# Editing a minibinder against FabZ

The target is bacterial 3-hydroxyacyl-[acyl-carrier-protein] dehydratase FabZ: MFDINEIKNINKHRYPFLLLDRVLEYEEGKRAKGLKNVTINEAFFNGHFPEQPILPGVLIIESMAQLASILTKDMGNVLGFLSSIYNARFLKPVVPGDQLIIEVEIYQRVKNLYRIKAKAEVSEKKVAAANLGFIILNVNEIKGKMNE

The starting design is a 74-residue minibinder: GFFSFSDALKNDEGFRFYFSLYKALVKSGDKEIARELRKDYRSFLKNAKENFADFPHLIAFAKKSLSFLDDYLN

The two are predicted to dock like this:
């Protein structure tokens, strides 16, 4: 289990874009389970929707991606790049007061492209699922490409 | 560290940066990765309007990615 301080040591995301509160389960190079509390105080509810706050689907995907990036913890000095999303399904609205329980699992690897299955539940009912593609790169490779 | 879609795709400047980085990463890698990403974005676009109508930058990114990948691979 990782608390918020341990997550911040692994991931660079910060307020207001840190969308993962805890890691509940972690299997190195395979899977993780995480928690995101959905609260009324989050700024994006001002725009989505002022009269009826609903967590945007893209932010559910972002929470899944941030949990997936935890799987790079033991890969050395690397960066993950969310390169694709597919098979996304949003089955139930997620509202303030909900706790998202998110699970991610690496199910395929093609060179440095990692394919991940993700799902999210609230009160043991599936609310969303998606597949994610991550390109994993050494930090020095990213610096070289930015100079082109 | 980690680059995500949600904030990078909120405006034109973030979109251009993220897409430029995406293209650089694809060009530097094995073409097999580009073929996999083309499959992924073809699948994404089948139901993108249903799932992501409120996030048109994500749909636009997927369309531009497919155009780039088709040109790069063909």
């Amino acid at each position: 289990m990782f608390d918020i301080n341990e997550i911040k040591n692994i991931n660079k995301h910060r307020y207001p874009f840190l969308l993962l509160d805890r890691v509940l389960e972690y299997e190195e190079g395979k899977r993780a389970k995480g928690l995101k509390n959905v609260t009324i105080n989050e700024a994006f509810f001002n725009g989505h929707f002022p009269e009826q706050p609903i967590l945007p689907g893209v932010l559910i995907i972002e929470s899944m991606a941030q949990l997936a990036s935890i799987l790079t913890k033991d890969m050395g000095n690397v960066l993950g790049f969310l390169s694709s999303i597919y098979n996304a399904r949003f089955l139930k609205p997620v509202v303030p007061g909900d706790q998202l329980i998110i699970e991610v699992e690496i199910y395929q690897r093609v060179k440095n492209l990692y394919r991940i299955k993700a799902k999210a539940e609230v009160s043991e009912k599936k609310v969303a699922a998606a597949n994610l593609g991550f390109i994993i790169l050494n930090v020095n490779e990213i610096k070289g490409k930015m100079n082109e | 560290g980690f680059f995500s879609f949600s904030d990078a795709l909120k405006n034109d400047e973030g979109f251009r940066f993220y897409f430029s980085l995406y293209k650089a990463l694809v060009k530097s890698g094995d073409k097999e990765i580009a073929r996999e990403l083309r499959k992924d974005y073809r699948s994404f676009l089948k139901n993108a309007k249903e799932n992501f109508a409120d996030f048109p930058h994500l749909i636009a990114f997927a369309k531009k990615s497919l155009s780039f990948l088709d040109d790069y691979l063909n």

The site centres on a FabZ strand running from V78 to Y86. The binder's first three residues pair with it, and the loop that follows reaches toward target F17 and E62. Binder helix 1 covers target F81, while helix 2 stretches from target K111 and R115 to F90.

All structures and effects on binding here are a prediction model's presumably reasonable guesses, not measurements. Each round edits the parent sequence, meaning the best binder so far, and is judged against it.

## Helix 1 and the loops

Round 1 tries Y18W+D30Y, and the predicted loss is large. In the parent, binder Y18 on helix 1 rests against target F81 and hydrogen bonds to the backbone of target L82, while binder D30, in a loop, touches target K111. The variant cannot be placed reliably on FabZ. Tryptophan may be unable to reproduce the tyrosine's hydrogen bond, but either edit could be responsible.

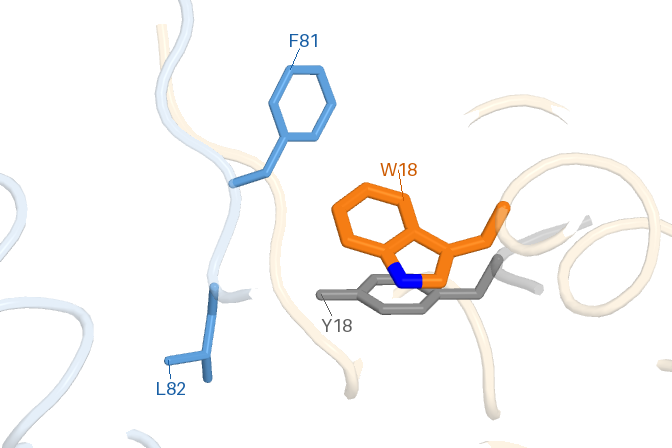
Y18W beside target F81 and L82, with the old side chain in gray, the new one in orange and target residues in blue. Throughout, dashed lines are the polar contacts of just the one model drawn; only those that persist from model to model count as bonds in the text.

In round 2, L25I leaves predicted affinity about the same. This helix 1 position keeps its contacts with target F81 and L137 and adds I135. The greasy patch seems to accept either isomer, and the parent keeps its leucine.

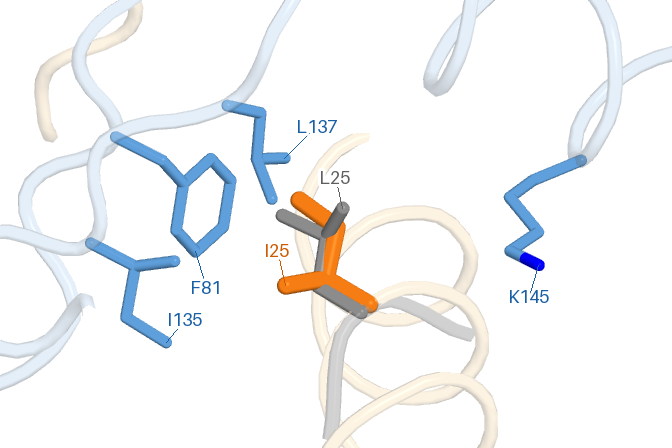
L25I with target F81, I135, L137 and K145.

Round 3's D7E+Y18V is predicted to bind far more weakly. Binder position 7 lets go of target F17, and V18 makes neither of the tyrosine's contacts. The binder's strand also loses its hydrogen bonds to target G80. Valine is probably too short to stand in for tyrosine, although the loop edit may share the blame.

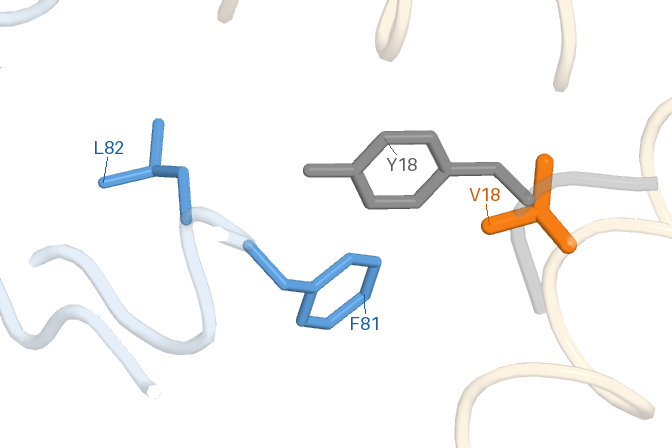
Y18V beside target F81 and L82.

## Where the helices meet the target's strands

S28E+D40V, in round 4, underperforms badly in silico. Binder S28 on helix 1 normally hydrogen bonds to target K145, and D40 on helix 2 forms a hydrogen bond with target S84 and a salt bridge with R115. Valine can make neither of the aspartate's bonds, a plausible cost, but there is no dependable model of this complex and the edits cannot be separated.

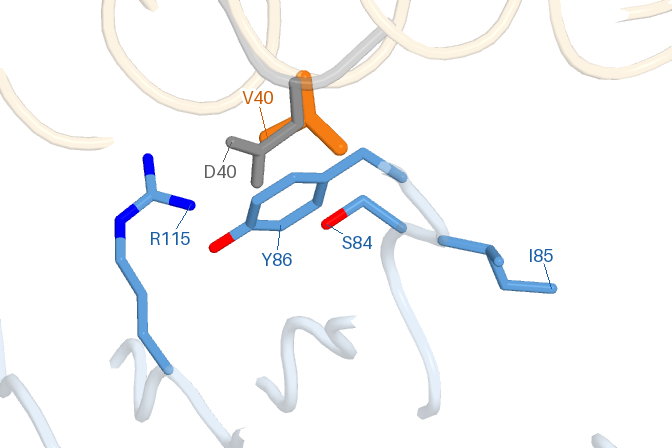
D40V laid onto the parent's pose, with target S84, I85, Y86 and R115.

Round 5 makes the single edit I33R, and predicted affinity decreases sharply. The isoleucine, early in helix 2, nestles against target K111 and L113. With arginine, no convincing bound arrangement emerges. A long, positive side chain probably fits poorly in a spot lined by a leucine and an already positive lysine.

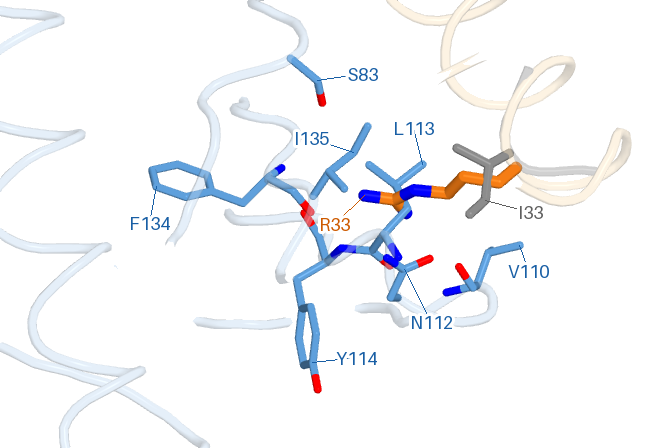
I33R laid onto the parent's pose, near target V110, L113 and I135.

Round 6 brings Y22F and a predicted gain. On helix 1, the tyrosine touches target F81 and S83, whereas phenylalanine touches only F81. Elsewhere, binder S6 picks up hydrogen bonds to target E62. Shedding the hydroxyl may suit a nonpolar setting where it had no hydrogen bond to FabZ. Y22F joins the parent sequence.

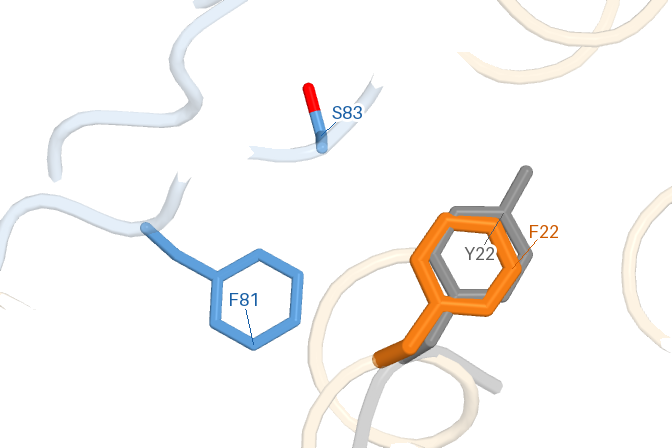
Y22F beside target F81 and S83.

With I33V in round 7, predicted affinity holds steady. Valine meets target K111 and L113 just as isoleucine does, so a smaller branched hydrophobe appears sufficient. The parent is unchanged.

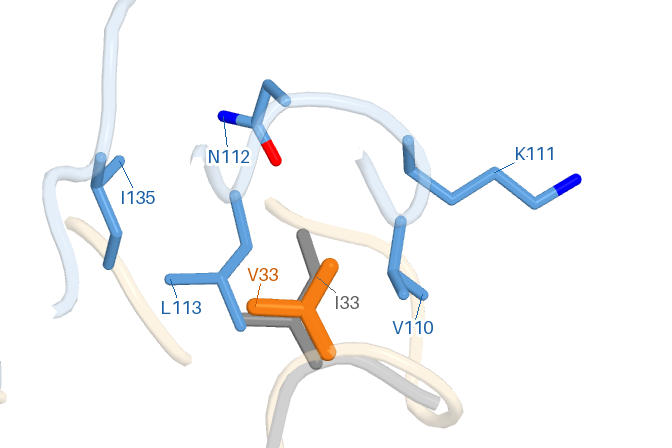
I33V with target V110, K111, L113 and I135.

Round 8 tries I33V+N47T, which outperforms the parent in silico. Binder N47, on helix 2, has no lasting contact with FabZ, but threonine lies against target I85 and Y86 and hydrogen bonds to the N87 backbone. Binder V33 keeps target K111 and loses L113. Since I33V alone is neutral, the gain probably depends on threonine, which offers both a methyl for packing and a hydroxyl for bonding. Both edits carry forward.

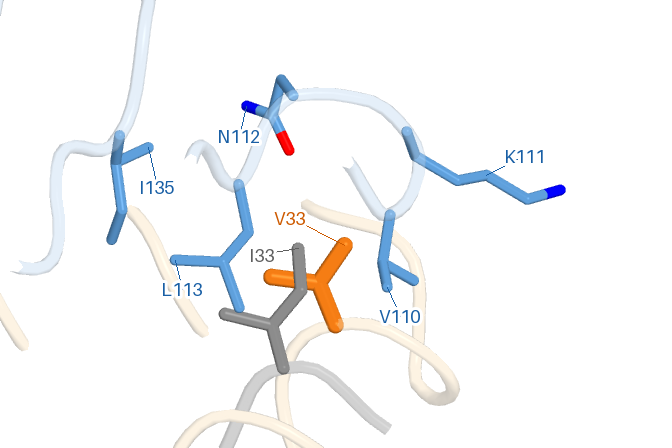
I33V among target V110, K111, N112, L113 and I135.

## The N-terminal strand and loop, with sites farther along

In round 9, F5Q+E36M gives much lower predicted affinity. Binder F5 lies along target L82 through I85, while glutamine touches F81 instead. On helix 2, methionine stays against target R115 but cannot form the glutamate's salt bridge. The whole binder shifts, and its G1 unpairs from target G80. Losing a hydrophobic anchor in the loop could explain this, though the pair does not isolate it.

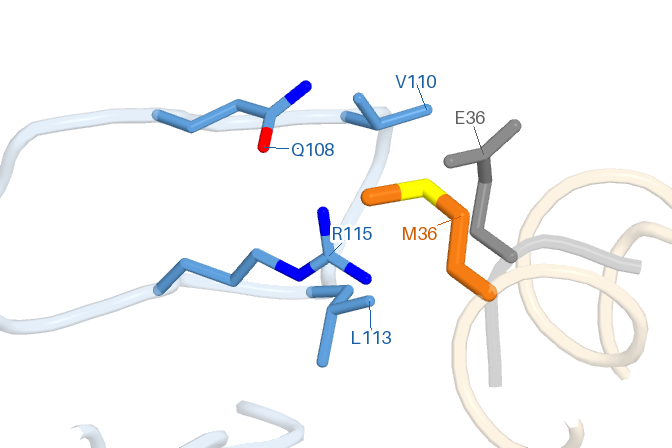
E36M with target Q108, V110, L113 and R115.

Round 10's S4N+D30I is a predicted loss. Binder S4 hydrogen bonds to target H13 and E62; asparagine keeps E62 but trades H13 for the backbone of target F17. Isoleucine at binder position 30 still touches target K111, without the salt bridge. Either the rearranged loop or the missing charge could matter.

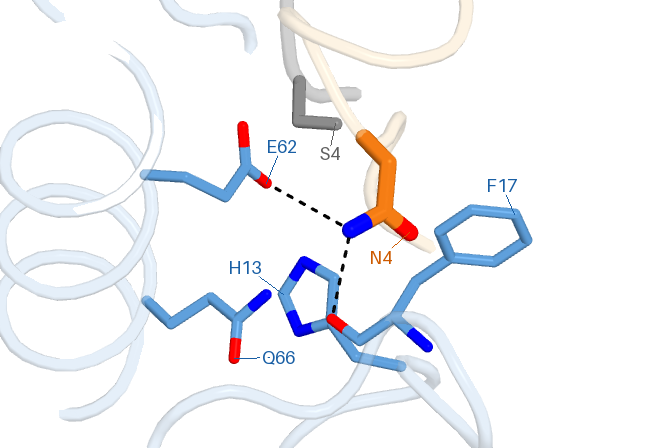
S4N with target H13, F17, E62 and Q66.

Round 11 pairs F3Y+F52V, and predicted affinity decreases. Binder Y3 preserves the strand pairing and adds contacts with target K12, F81 and L82. In the loop after helix 2, however, valine gives up the hold that binder F52 has on target V58 and F90. That vacated hydrophobic patch looks the likelier cause, though neither edit is tested alone.

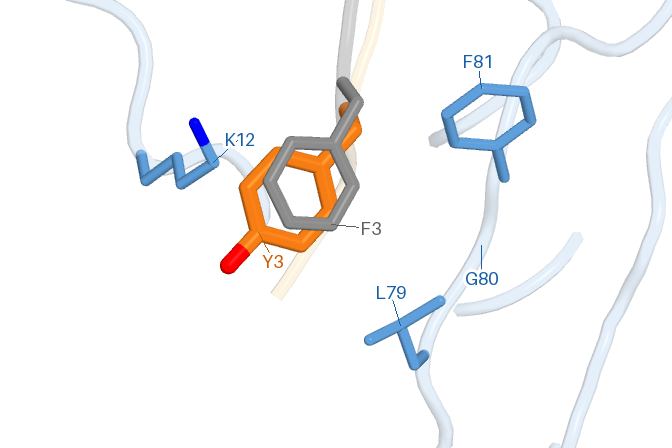
F3Y beside target K12, L79, G80 and F81.

S4N by itself, in round 12, is predicted to bind more weakly. This time asparagine only leans on target F17, with no hydrogen bond to H13 or E62. As in round 10, neighbouring binder F5 slips away from target S83 and S84, suggesting that the longer amide disturbs how the loop sits.

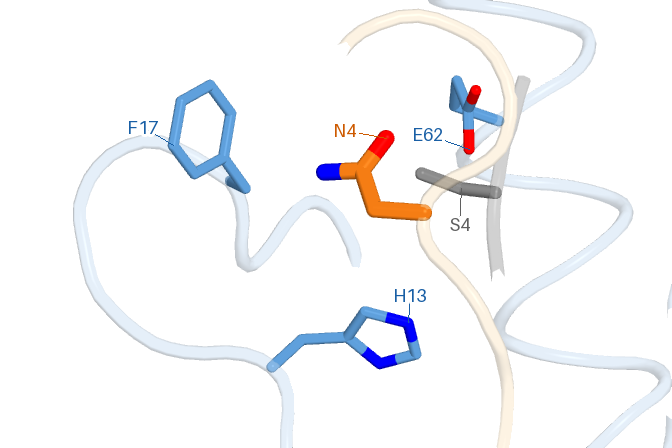
S4N beside target H13, F17 and E62.

Round 13 combines F5Q+F44D for a large predicted loss. Glutamine again leaves the phenylalanine's seat for target F81, now also bonding to the L82 backbone. On helix 2, binder F44 covers target S84 and I85, and aspartate puts a charge against I85 and Y86. Binder G1 and Y18 lose hydrogen bonds to the target strand. Both edits remove a ring from target I85, which probably prefers nonpolar company.

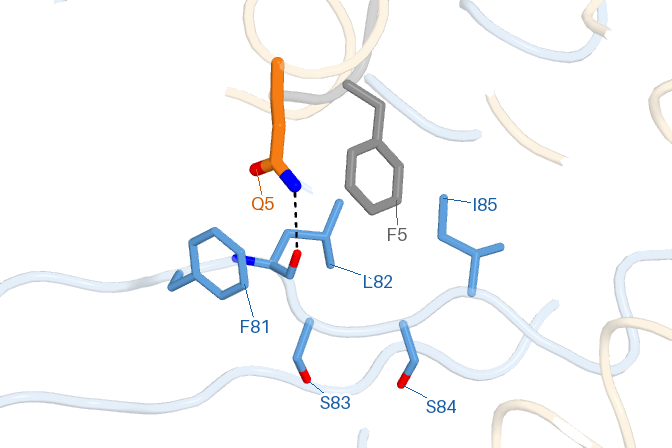
F5Q along target F81 through I85.

In round 14, S4T makes no real difference to predicted affinity and is not kept. Threonine retains the hydrogen bond to target E62, though not the one to H13. Taken with S4N, this suggests that a short, hydroxyl-bearing side chain suits the position.

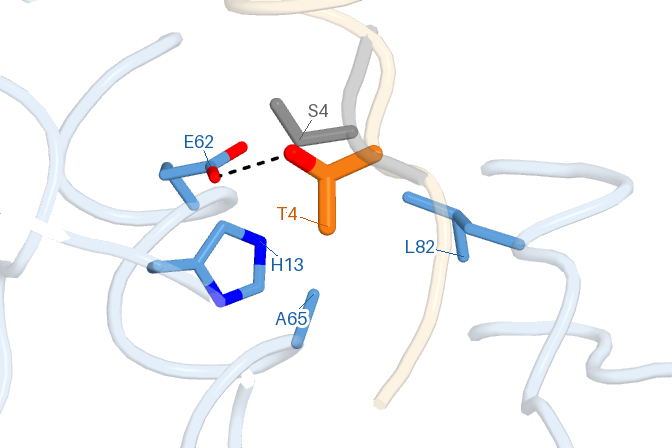
S4T with target H13, E62, A65 and L82.

## The middle of helix 2

Round 15 introduces Y41N+S43K, which is predicted to bind more tightly. Binder Y41 sits against target S83 and S84 and bonds to the S83 backbone, while asparagine only grazes those serines. Binder position 43 touches target Y86 both before and after. The contacts do not explain the gain. Both edits enter the parent sequence.

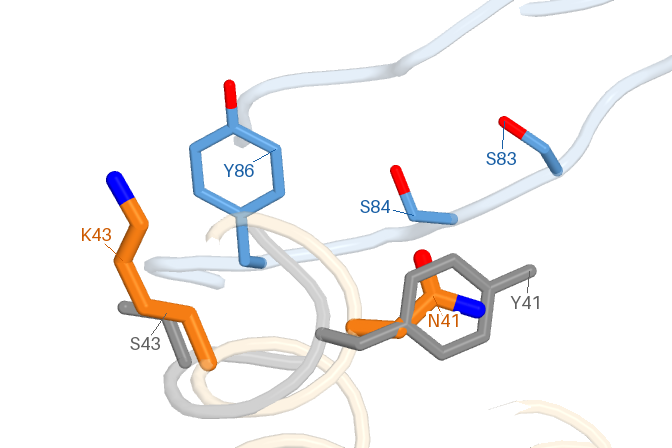
Y41N+S43K with target S83, S84 and Y86.

## The loop facing target F17 and E62

S6Y+D7P, in round 16, performs on a par with the parent in silico. Tyrosine exchanges the serine's hydrogen bond to target E62 for broader packing across F17, V58, L59 and E62. Proline keeps the aspartate's contact with target F17 and also meets E62. The added packing may merely offset the lost bond, and neither edit is retained.

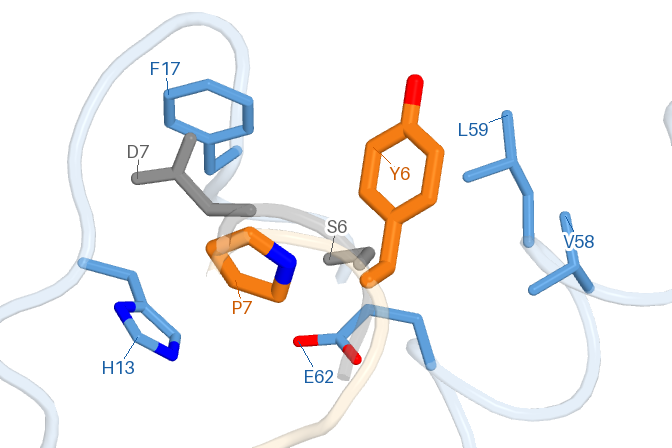
S6Y+D7P with target F17, V58, L59 and E62.

Round 17 tries S4T+D7P, with little change in predicted affinity. Binder positions 4 and 7 keep their respective partners, target E62 and F17, and both now reach H13, while binder S6 loses its bond to target E62. The loop seems to tolerate proline without profiting from it, and the parent stands.

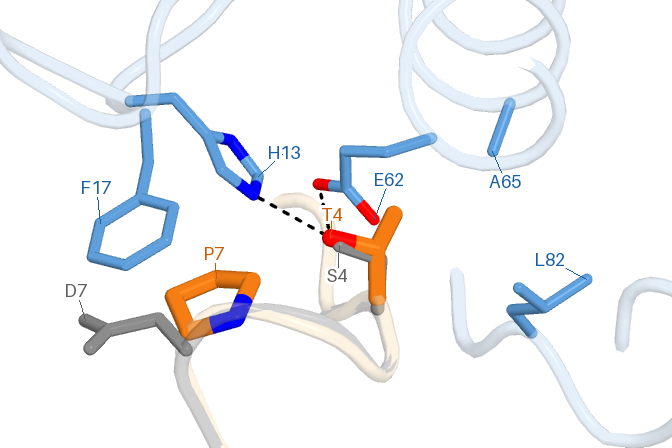
S4T+D7P near target H13, F17 and E62.

## Along the helical face

In round 18, E36A is predicted to bind about as well as the parent and is not adopted. Alanine loses the salt bridge to target R115 but keeps the backbone hydrogen bond to it, along with contact to target V110. That bridge appears dispensable, perhaps because binder D40 pairs with the same arginine. This also points toward F5Q as the likelier problem in round 9.

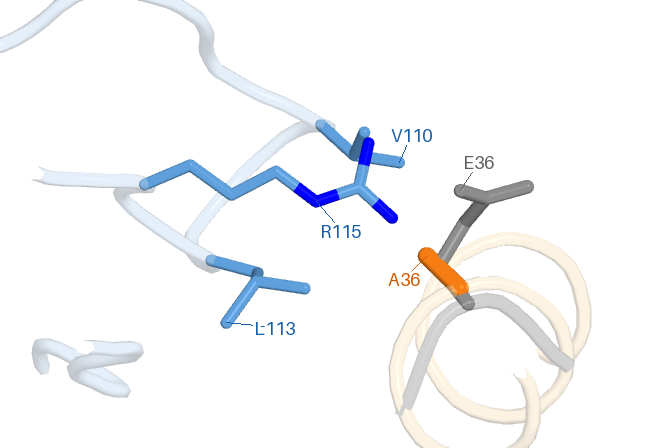
E36A beside target V110, L113 and R115.

Round 19's S28G+F44L leaves predicted affinity level. Glycine on helix 1 retains only a trace of the serine's contact with target K145, while leucine covers target S84 and I85 as phenylalanine does. Hydrophobic bulk, aromatic or not, seems enough at binder position 44. Neither edit is carried forward.

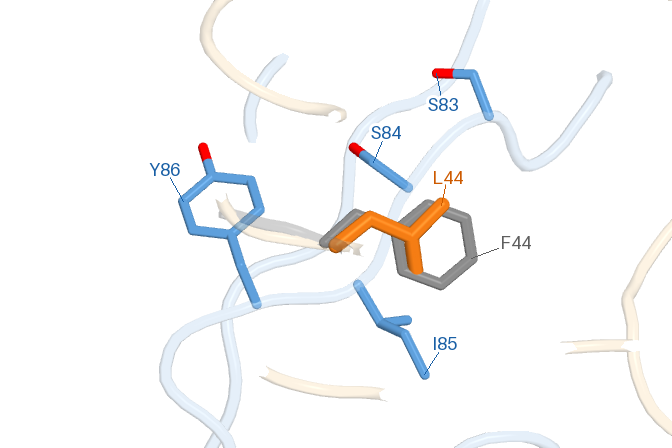
F44L along target S83, S84, I85 and Y86.

## What FabZ wants from a binder

The best design comes from round 15. It carries Y22F+I33V+Y41N+S43K+N47T, has a confidently modelled interface and far outperforms the starting design in silico.

Its sequence is: GFFSFSDALKNDEGFRFYFSLFKALVKSGDKEVARELRKDNRKFLKTAKENFADFPHLIAFAKKSLSFLDDYLN

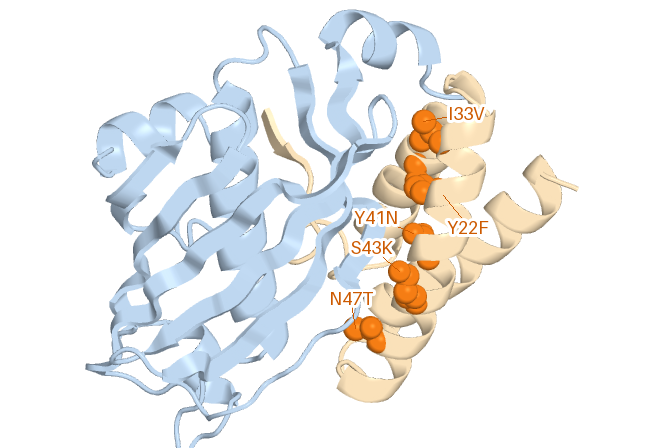
The whole final complex, with FabZ in pale blue, the binder in pale orange and side chains that differ from the start as orange spheres.

The predictions favor a short binder strand paired with target G80 and L82, flanked by hydrophobic side chains. Binder Y18, L21, F22 and L25 surround target F81, with phenylalanine preferred over tyrosine at 22 and isoleucine acceptable at 25. Binder F5 and a phenylalanine or leucine at 44 cover target I85, and binder F52 reaches target V58 and F90.

Around that core, they favor serine or threonine at binder position 4 to bond with target E62, a compact hydrophobe at binder position 33, and a threonine at 47 facing the target's N87 backbone. Binder D40 supplies a partner for target R115, while the charge at binder position 36 looks optional. Binder N41 and K43 are favored as a pair, for reasons the contacts leave open.

The clearest things to avoid in the binder are arginine at 33 and asparagine at 4, each of which lowers predicted affinity alone. Replacing F5, Y18, D30, D40 or F52, or putting a charge at 44, also accompanies predicted losses, but that evidence comes only from paired edits.